Q: The target is actin-depolymerizing factor 1 from Streptophytina.

Target sequence: MANAASGMAVHDDCKLRFLELKAKRTHRFIVYKIEEKQKQVVVEKVGQPIQTYEEFAACLPADECRYAIYDFDFVTAENCQKSKIFFIAWCPDIAKVRSKMIYASSKDRFKRELDGIQVELQATDPTEMDLDVFRSRAN

Starting minibinder sequence: GAEEIYQRLEQWFLRYQEVSRQVREVKRQIREAGGGPEVPALEARLRALQVEQRRYARIMVRLNAAYEAAQ

Predicted complex (target, then binder):
Amino acid sequence: MANAASGMAVHDDCKLRFLELKAKRTHRFIVYKIEEKQKQVVVEKVGQPIQTYEEFAACLPADECRYAIYDFDFVTAENCQKSKIFFIAWCPDIAKVRSKMIYASSKDRFKRELDGIQVELQATDPTEMDLDVFRSRAN
Amino acid sequence: GAEEIYQRLEQWFLRYQEVSRQVREVKRQIREAGGGPEVPALEARLRALQVEQRRYARIMVRLNAAYEAAQ
């Protein structure tokens, strides 16, 4: 049987790594890539909990689109430790137009596979996803 | 032909980009309003924009599939 998806399939690892992040907090981030020839979204990289935001940001190519999940830990104004799961749609302006169109149209279906996303960011450059943006959107 | 389908895909992508910009702007306005009296109207506008955004994305999925088939 084909669910003759007229879009990008979602490789099983995408949901698996996300569930590990959500349930076990074993990953700081997950970077996903659409493999256009295979017509699927795959896991490109998984970040360890000790890795920094800067190491995460360095995984996003300046000229290519990606999706990502980031497990953002923070302390509230009431001094409570909390976390929120961020979904980032990284689509830099200089990326190929075709790629930007594919990532834009595939996003909603892909997000539905990842139950538990709390915040979504759309970023075309690093200033739209810097730490101040994360802090602002977490509260 | 494939060329015509691609031109239509680009036209819908421009609409998608604009509605996406408006979604981001309304979300920013809601955050800045801090629970003020304008928030319910902003939330209603956000929902309407998001319905359009999803519709445009679905159209683009179909056009992309048609483009791939036409090559």

A: Every structure here is modeled, so each effect on binding is a prediction rather than a measurement.

Q: What does Phe13Val do in the binder's first helix?

A: Predicted affinity decreases. Phe13 rests against the target's Lys100, Met101 and Ala104, whereas the valine design has no reliable placement. Valine is probably too short to cover that patch, and the starting design remains the incumbent.

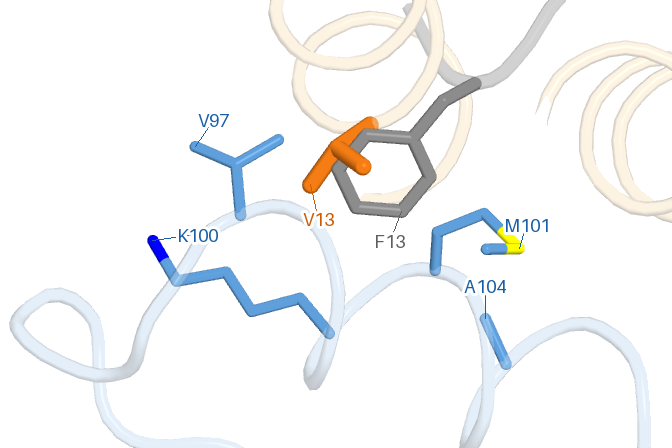
Phe13Val is shown with the old side chain gray, the new one orange, and target Val97, Lys100, Met101 and Ala104 blue. In every panel, a dashed line is a polar contact in that particular model; the text goes by what most predictions agree on, which may be fewer bonds.

Q: And Phe13Ile, at the same position?

A: This design is also predicted to bind worse, and its position on the target is uncertain. Isoleucine is hydrophobic too, which suggests that the patch around target Met101 prefers the size or flat shape of the ring.

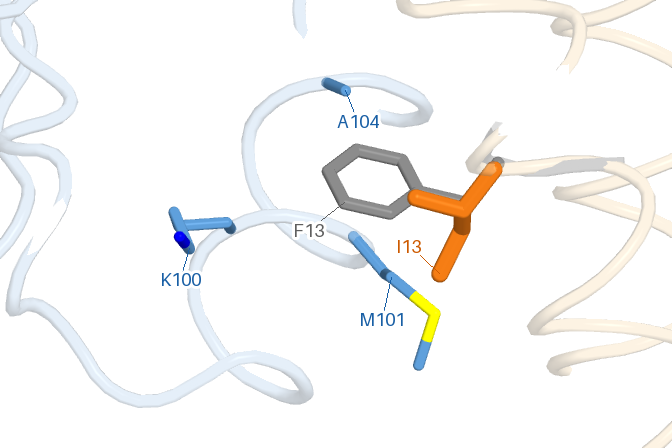
Phe13Ile is overlaid on the earlier design's pose beside target Lys100, Met101 and Ala104.

Q: What about Val61Glu in the second helix?

A: It is predicted to boost binding and gives the new incumbent. Valine lies against target Ser6 and Ser105, while glutamate only grazes those two, Arg109 and Arg112. An acid plausibly suits the nearby arginines. Changes elsewhere may also contribute: binder Arg24 gains a salt bridge to target Glu128, binder Gln53 hydrogen-bonds to target Gln122, and binder Arg31 no longer sits near the like charge of target Arg137.

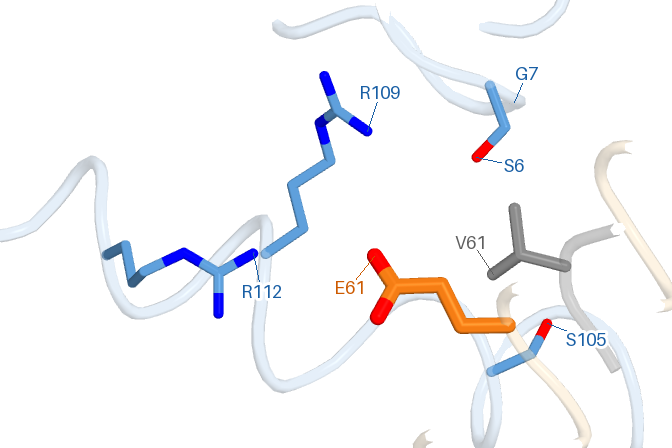
Val61Glu appears with target Ser6, Gly7, Ser105, Arg109 and Arg112.

Q: With Glu61 in place, how does Ala57Gln fare?

A: It is predicted to destabilize the complex. This second-helix alanine has no consistent contact with the target, and the glutamine design cannot be placed with confidence, so the contacts leave the cause open.

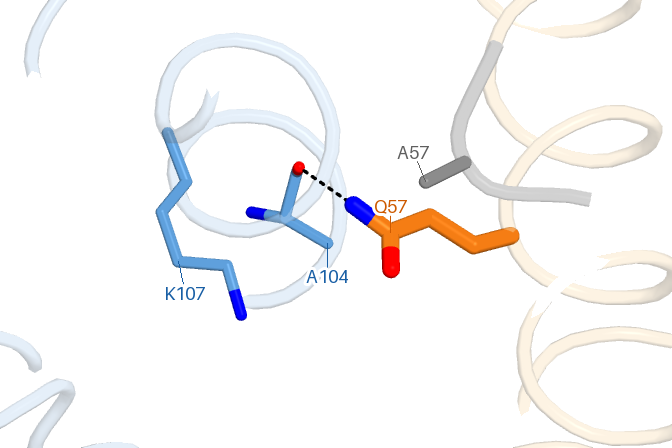
Ala57Gln is drawn with target Ala104 and Lys107.

Q: What happens with Tyr67Gln, near the binder's C-terminus?

A: Predicted affinity decreases. Tyr67 leans on target Arg98, and no dependable arrangement emerges with glutamine. An aromatic ring may give the arginine a broad surface that a small amide cannot.

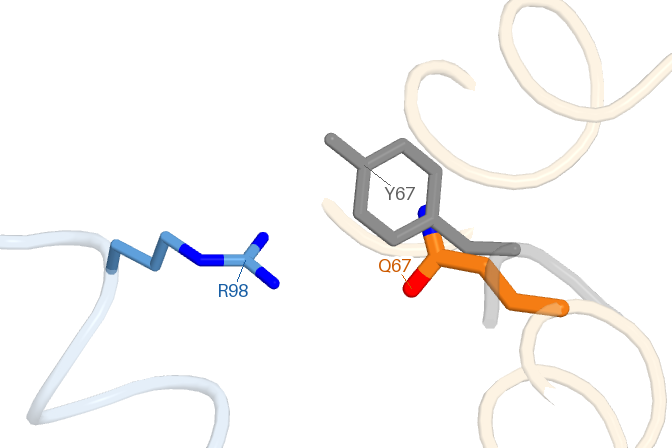
Tyr67Gln is shown beside target Arg98.

Q: How about Leu9Val in the first helix?

A: The design is predicted to bind worse. Both side chains touch target Met101, but with valine the neighboring binder Glu10 loses its own contact with that methionine. The shorter side chain may loosen the local fit.

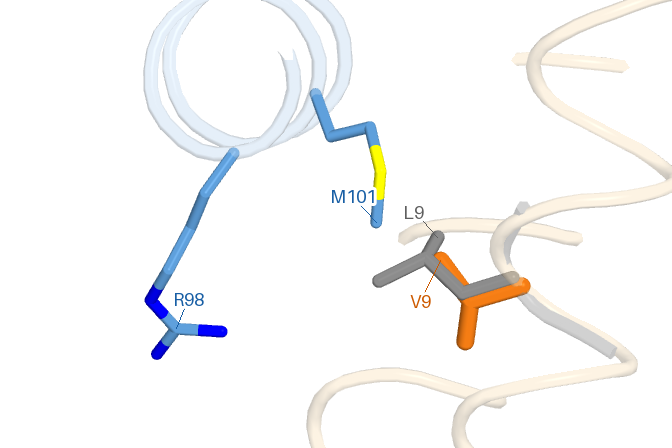
Leu9Val appears with target Arg98 and Met101.

Q: What comes of Ala65Ile in the second helix?

A: Predicted affinity is about the same, so the incumbent keeps alanine. Either residue rests on target Ser6, and the added bulk finds no new partner.

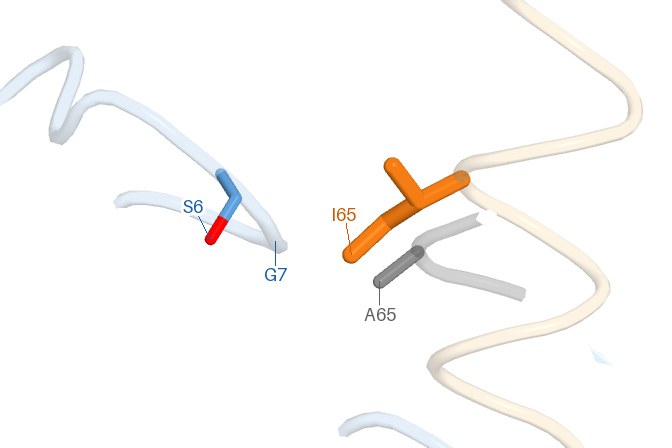
Ala65Ile is drawn beside target Ser6 and Gly7.

Q: And Tyr6Trp, early in the first helix?

A: Predicted binding is essentially unchanged, and Tyr6 stays. Both rings lie against target Arg98 and Met101. Binder Asn64, Tyr67 and Glu68 all lose their interactions with that arginine, and the contacts do not explain why this costs so little.

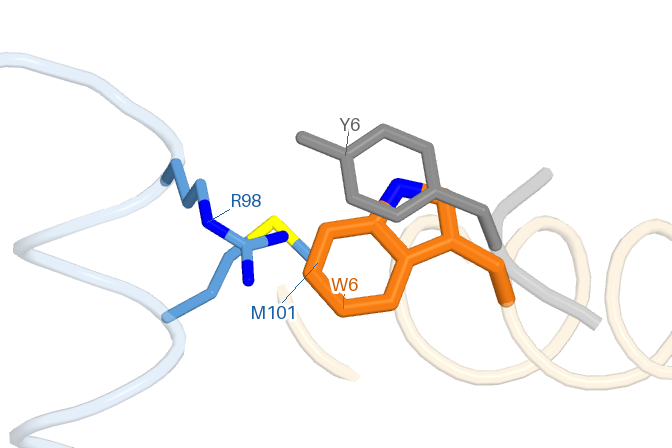
Tyr6Trp is shown with target Arg98 and Met101.

Q: What does Asn64Asp do in the second helix?

A: It is predicted to diminish binding. Asn64 hydrogen-bonds to target Arg98, while the aspartate design has no trustworthy placement. An acid might seem a natural partner for arginine, but this site may prefer a neutral amide, which can donate hydrogen bonds as well as accept them.

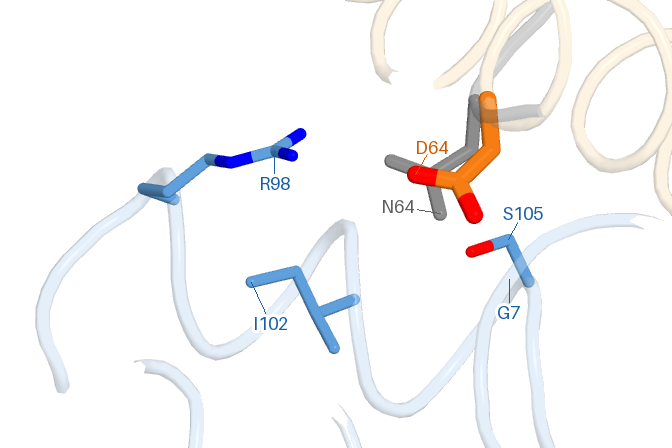
Asn64Asp is overlaid on the earlier design's pose with target Gly7, Arg98, Ile102 and Ser105.

Q: How does Tyr6Phe compare with the incumbent?

A: Predicted affinity decreases. The ring still meets target Arg98 and Met101, but binder Asn64 loses its hydrogen bond to the arginine. Tryptophan loses that bond too without a penalty, so a likelier distinction is that tyrosine and tryptophan each carry a polar group that phenylalanine lacks.

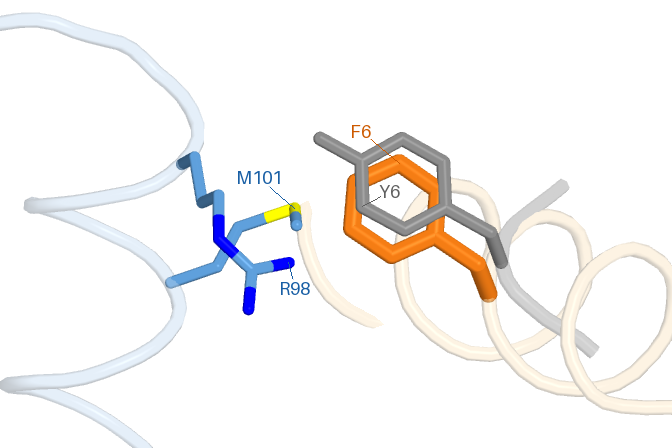
Tyr6Phe appears beside target Arg98 and Met101.

Q: What about Glu10Tyr, one turn along the helix?

A: This replacement is predicted to destabilize the complex. Despite its charge, Glu10 supplies packing against target Met101. The tyrosine design has no well-defined bound position, so crowding by the ring is only a possibility.

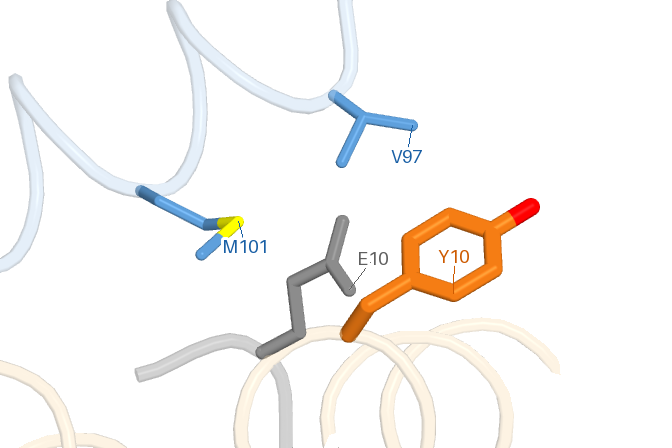
Glu10Tyr is drawn with target Val97 and Met101.

Q: What is the effect of Glu61Leu?

A: The design is predicted to bind worse. Leucine settles against target Gly7 and Ser105, giving up glutamate's light contact with Ser6, Arg109 and Arg112, and the binder shifts. Its Arg24 and Gln53 lose their links to target Glu128 and Gln122. Those losses may outweigh the relief of separating binder Lys27 from the like charge of target Arg137.

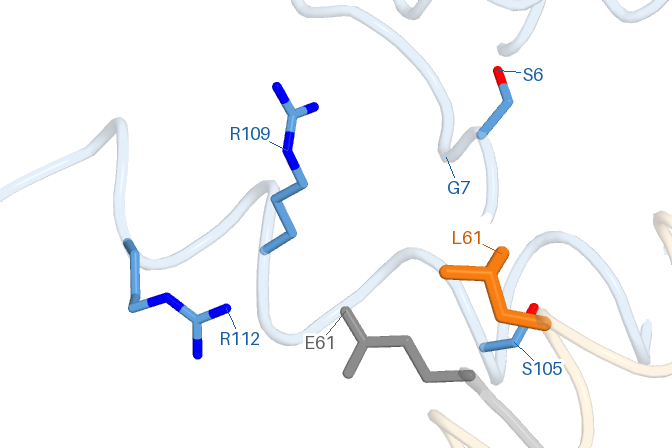
Glu61Leu is shown among target Ser6, Gly7, Ser105, Arg109 and Arg112.

Q: And Glu68Leu, toward the end of the second helix?

A: Predicted affinity increases greatly, and this becomes the incumbent. Glutamate forms salt bridges with target Lys39 and Arg98. Leucine instead nestles against target Gly7, Met8 and Lys39, with a backbone hydrogen bond to that lysine. Burying nonpolar surface here is probably worth more than the charge pairs.

Elsewhere, binder Tyr6 gains a hydrogen bond to target Arg98, and binder Arg24 and Met60 reach target Thr124 and Ala104, respectively. Binder Gln53 lets go of target Gln122, as binder Asn64 and Tyr67 do of target Arg98.

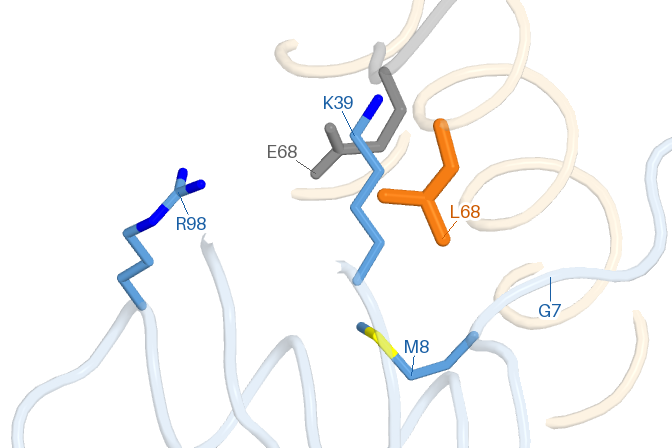
Glu68Leu appears with target Gly7, Met8, Lys39 and Arg98.

Q: With Leu68 carried forward, what does Glu61Gln do?

A: It is predicted to diminish binding sharply. In this incumbent, Glu61 forms a salt bridge with target Arg112, despite lying near the target's acidic Asp108. Glutamine merely brushes those residues, Ser105 and Arg109. Since its size is similar, the lost charge is a likely cause. Binder Asn64 gains a hydrogen bond to target Ser105, but binder Arg24 and Gln71 lose contact with target Thr124 and Lys39.

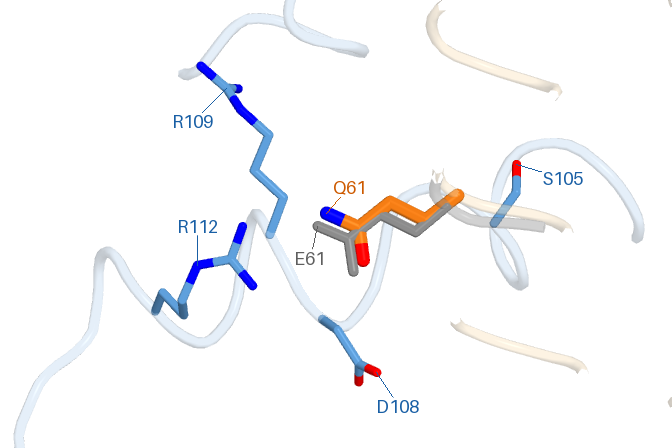
Glu61Gln is drawn with target Ser105, Asp108, Arg109 and Arg112.

Q: How does Lys27Trp fare in the first helix?

A: It is predicted to stabilize the complex and joins the incumbent. Lysine has no lasting target contact, whereas tryptophan lies against target Arg137. An aromatic face plausibly suits that arginine better than another positive charge does.

Binder Tyr16 also gains a hydrogen bond to target Lys107, and binder Arg31 meets target Val133 and Ser136. In exchange, binder Tyr6 loses its hydrogen bond to target Arg98, and binder Phe13 and Arg24 leave target Val97 and Thr124.

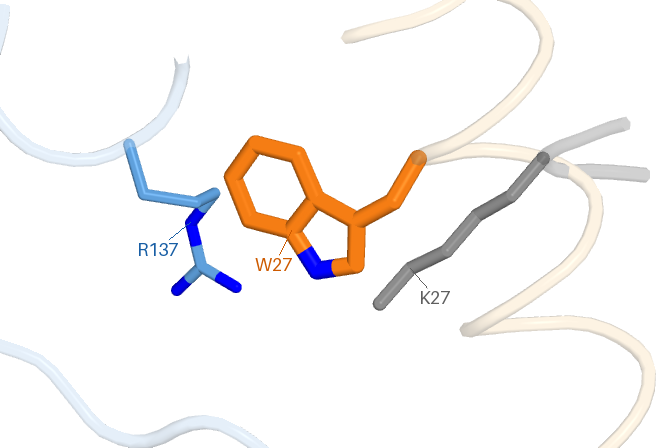
Lys27Trp is shown beside target Arg137.

Q: What happens with Arg24Thr, a turn away from Trp27?

A: Predicted affinity holds about level, so Arg24 stays. Threonine gives up the salt bridge to target Glu128 but still touches it and hydrogen-bonds to target Gln122. Binder Ser20 adds a backbone hydrogen bond with that glutamine, and the new bonds may offset the lost one.

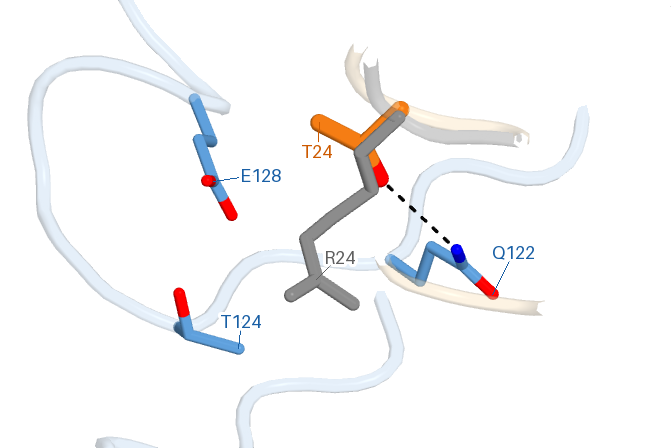
Arg24Thr appears with target Gln122, Thr124 and Glu128.

Q: What about Glu61Asp?

A: Predicted affinity decreases. The shorter acid pairs with target Arg109 instead of Arg112. Binder Met60 loses target Ala104, although binder Phe13, Arg24 and Tyr67 pick up target Val97, Thr124 and Arg98, respectively. Negative charge alone seems insufficient, and reach probably matters too.

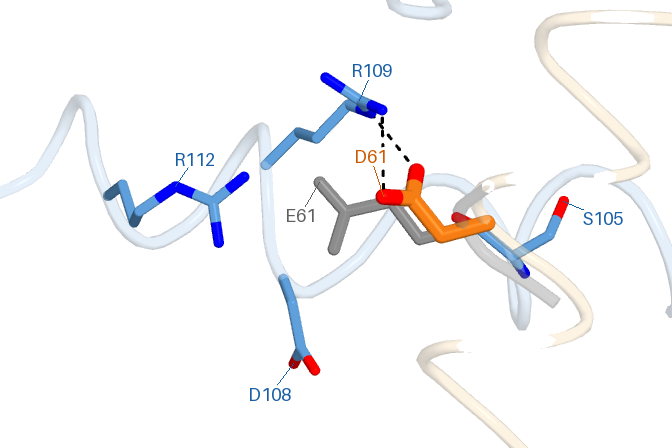
Glu61Asp is drawn among target Ser105, Asp108, Arg109 and Arg112.

Q: And Tyr16Ala, midway along the first helix?

A: The design is predicted to bind about as well, and the incumbent stands. Tyrosine touches target Ala104 and hydrogen-bonds to Lys107, while alanine makes no regular contact. Binder Met60 also leaves target Ala104, and binder Gln71 meets target Lys39. Tyr16 apparently contributes less than its contacts suggest.

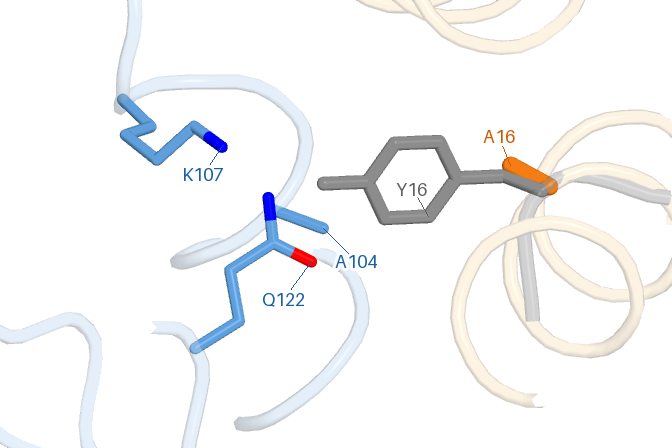
Tyr16Ala is shown with target Ala104, Lys107 and Gln122.

Q: What does Glu61Tyr do?

A: Predicted binding hardly changes, so Glu61 remains. Tyrosine rests on target Ser105 and Arg109, removing both the salt bridge to Arg112 and the like-charge approach to Asp108. Broad packing may substitute for the charge pair. Elsewhere, binder Tyr6, Phe13 and Arg24 gain contact with target Arg98, Val97 and Thr124, while binder Phe13 and Met60 lose target Ala104 and binder Tyr16 loses its bond to target Lys107.

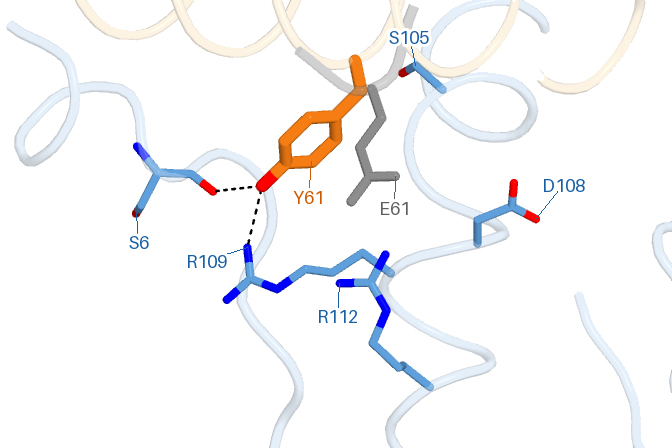
Glu61Tyr appears with target Ser6, Ser105, Asp108, Arg109 and Arg112.

Q: Which design is best overall?

A: Lys27Trp/Val61Glu/Glu68Leu is predicted to bind far better than the starting design, and its interface is modeled with confidence.

Its sequence is: GAEEIYQRLEQWFLRYQEVSRQVREVWRQIREAGGGPEVPALEARLRALQVEQRRYARIMERLNAAYLAAQ

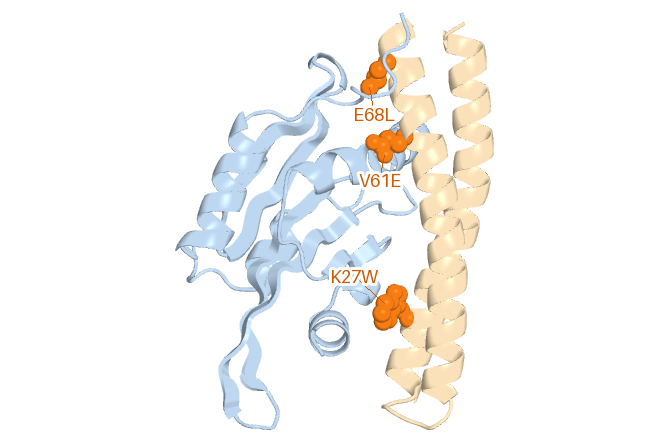
The whole final complex is shown with the target pale blue, the binder pale orange, and binder Trp27, Glu61 and Leu68 as orange spheres.

Q: What does this target want from a binder?

A: The predictions favor a first helix that surrounds target Met101 with Tyr6, Leu9, Glu10 and Phe13, with tryptophan tolerated at position 6. They also favor a nonpolar leucine at binder position 68 against target Gly7, Met8 and Lys39, and a tryptophan at 27 against target Arg137. At binder position 61, they favor a glutamate that reaches target Arg112, though tyrosine does about as well. Binder Asn64 and Tyr67 are worth keeping: in the best design, the former hydrogen-bonds to target Ser105 and Ser106 and the latter to target Arg98.

Binder positions 16, 24 and 65 each tolerate the one replacement tried. The predictions disfavor valine or isoleucine at 13, valine at 9, phenylalanine at 6, tyrosine at 10, glutamine at 57 or 67, aspartate at 64, and valine, leucine, aspartate or especially glutamine at 61.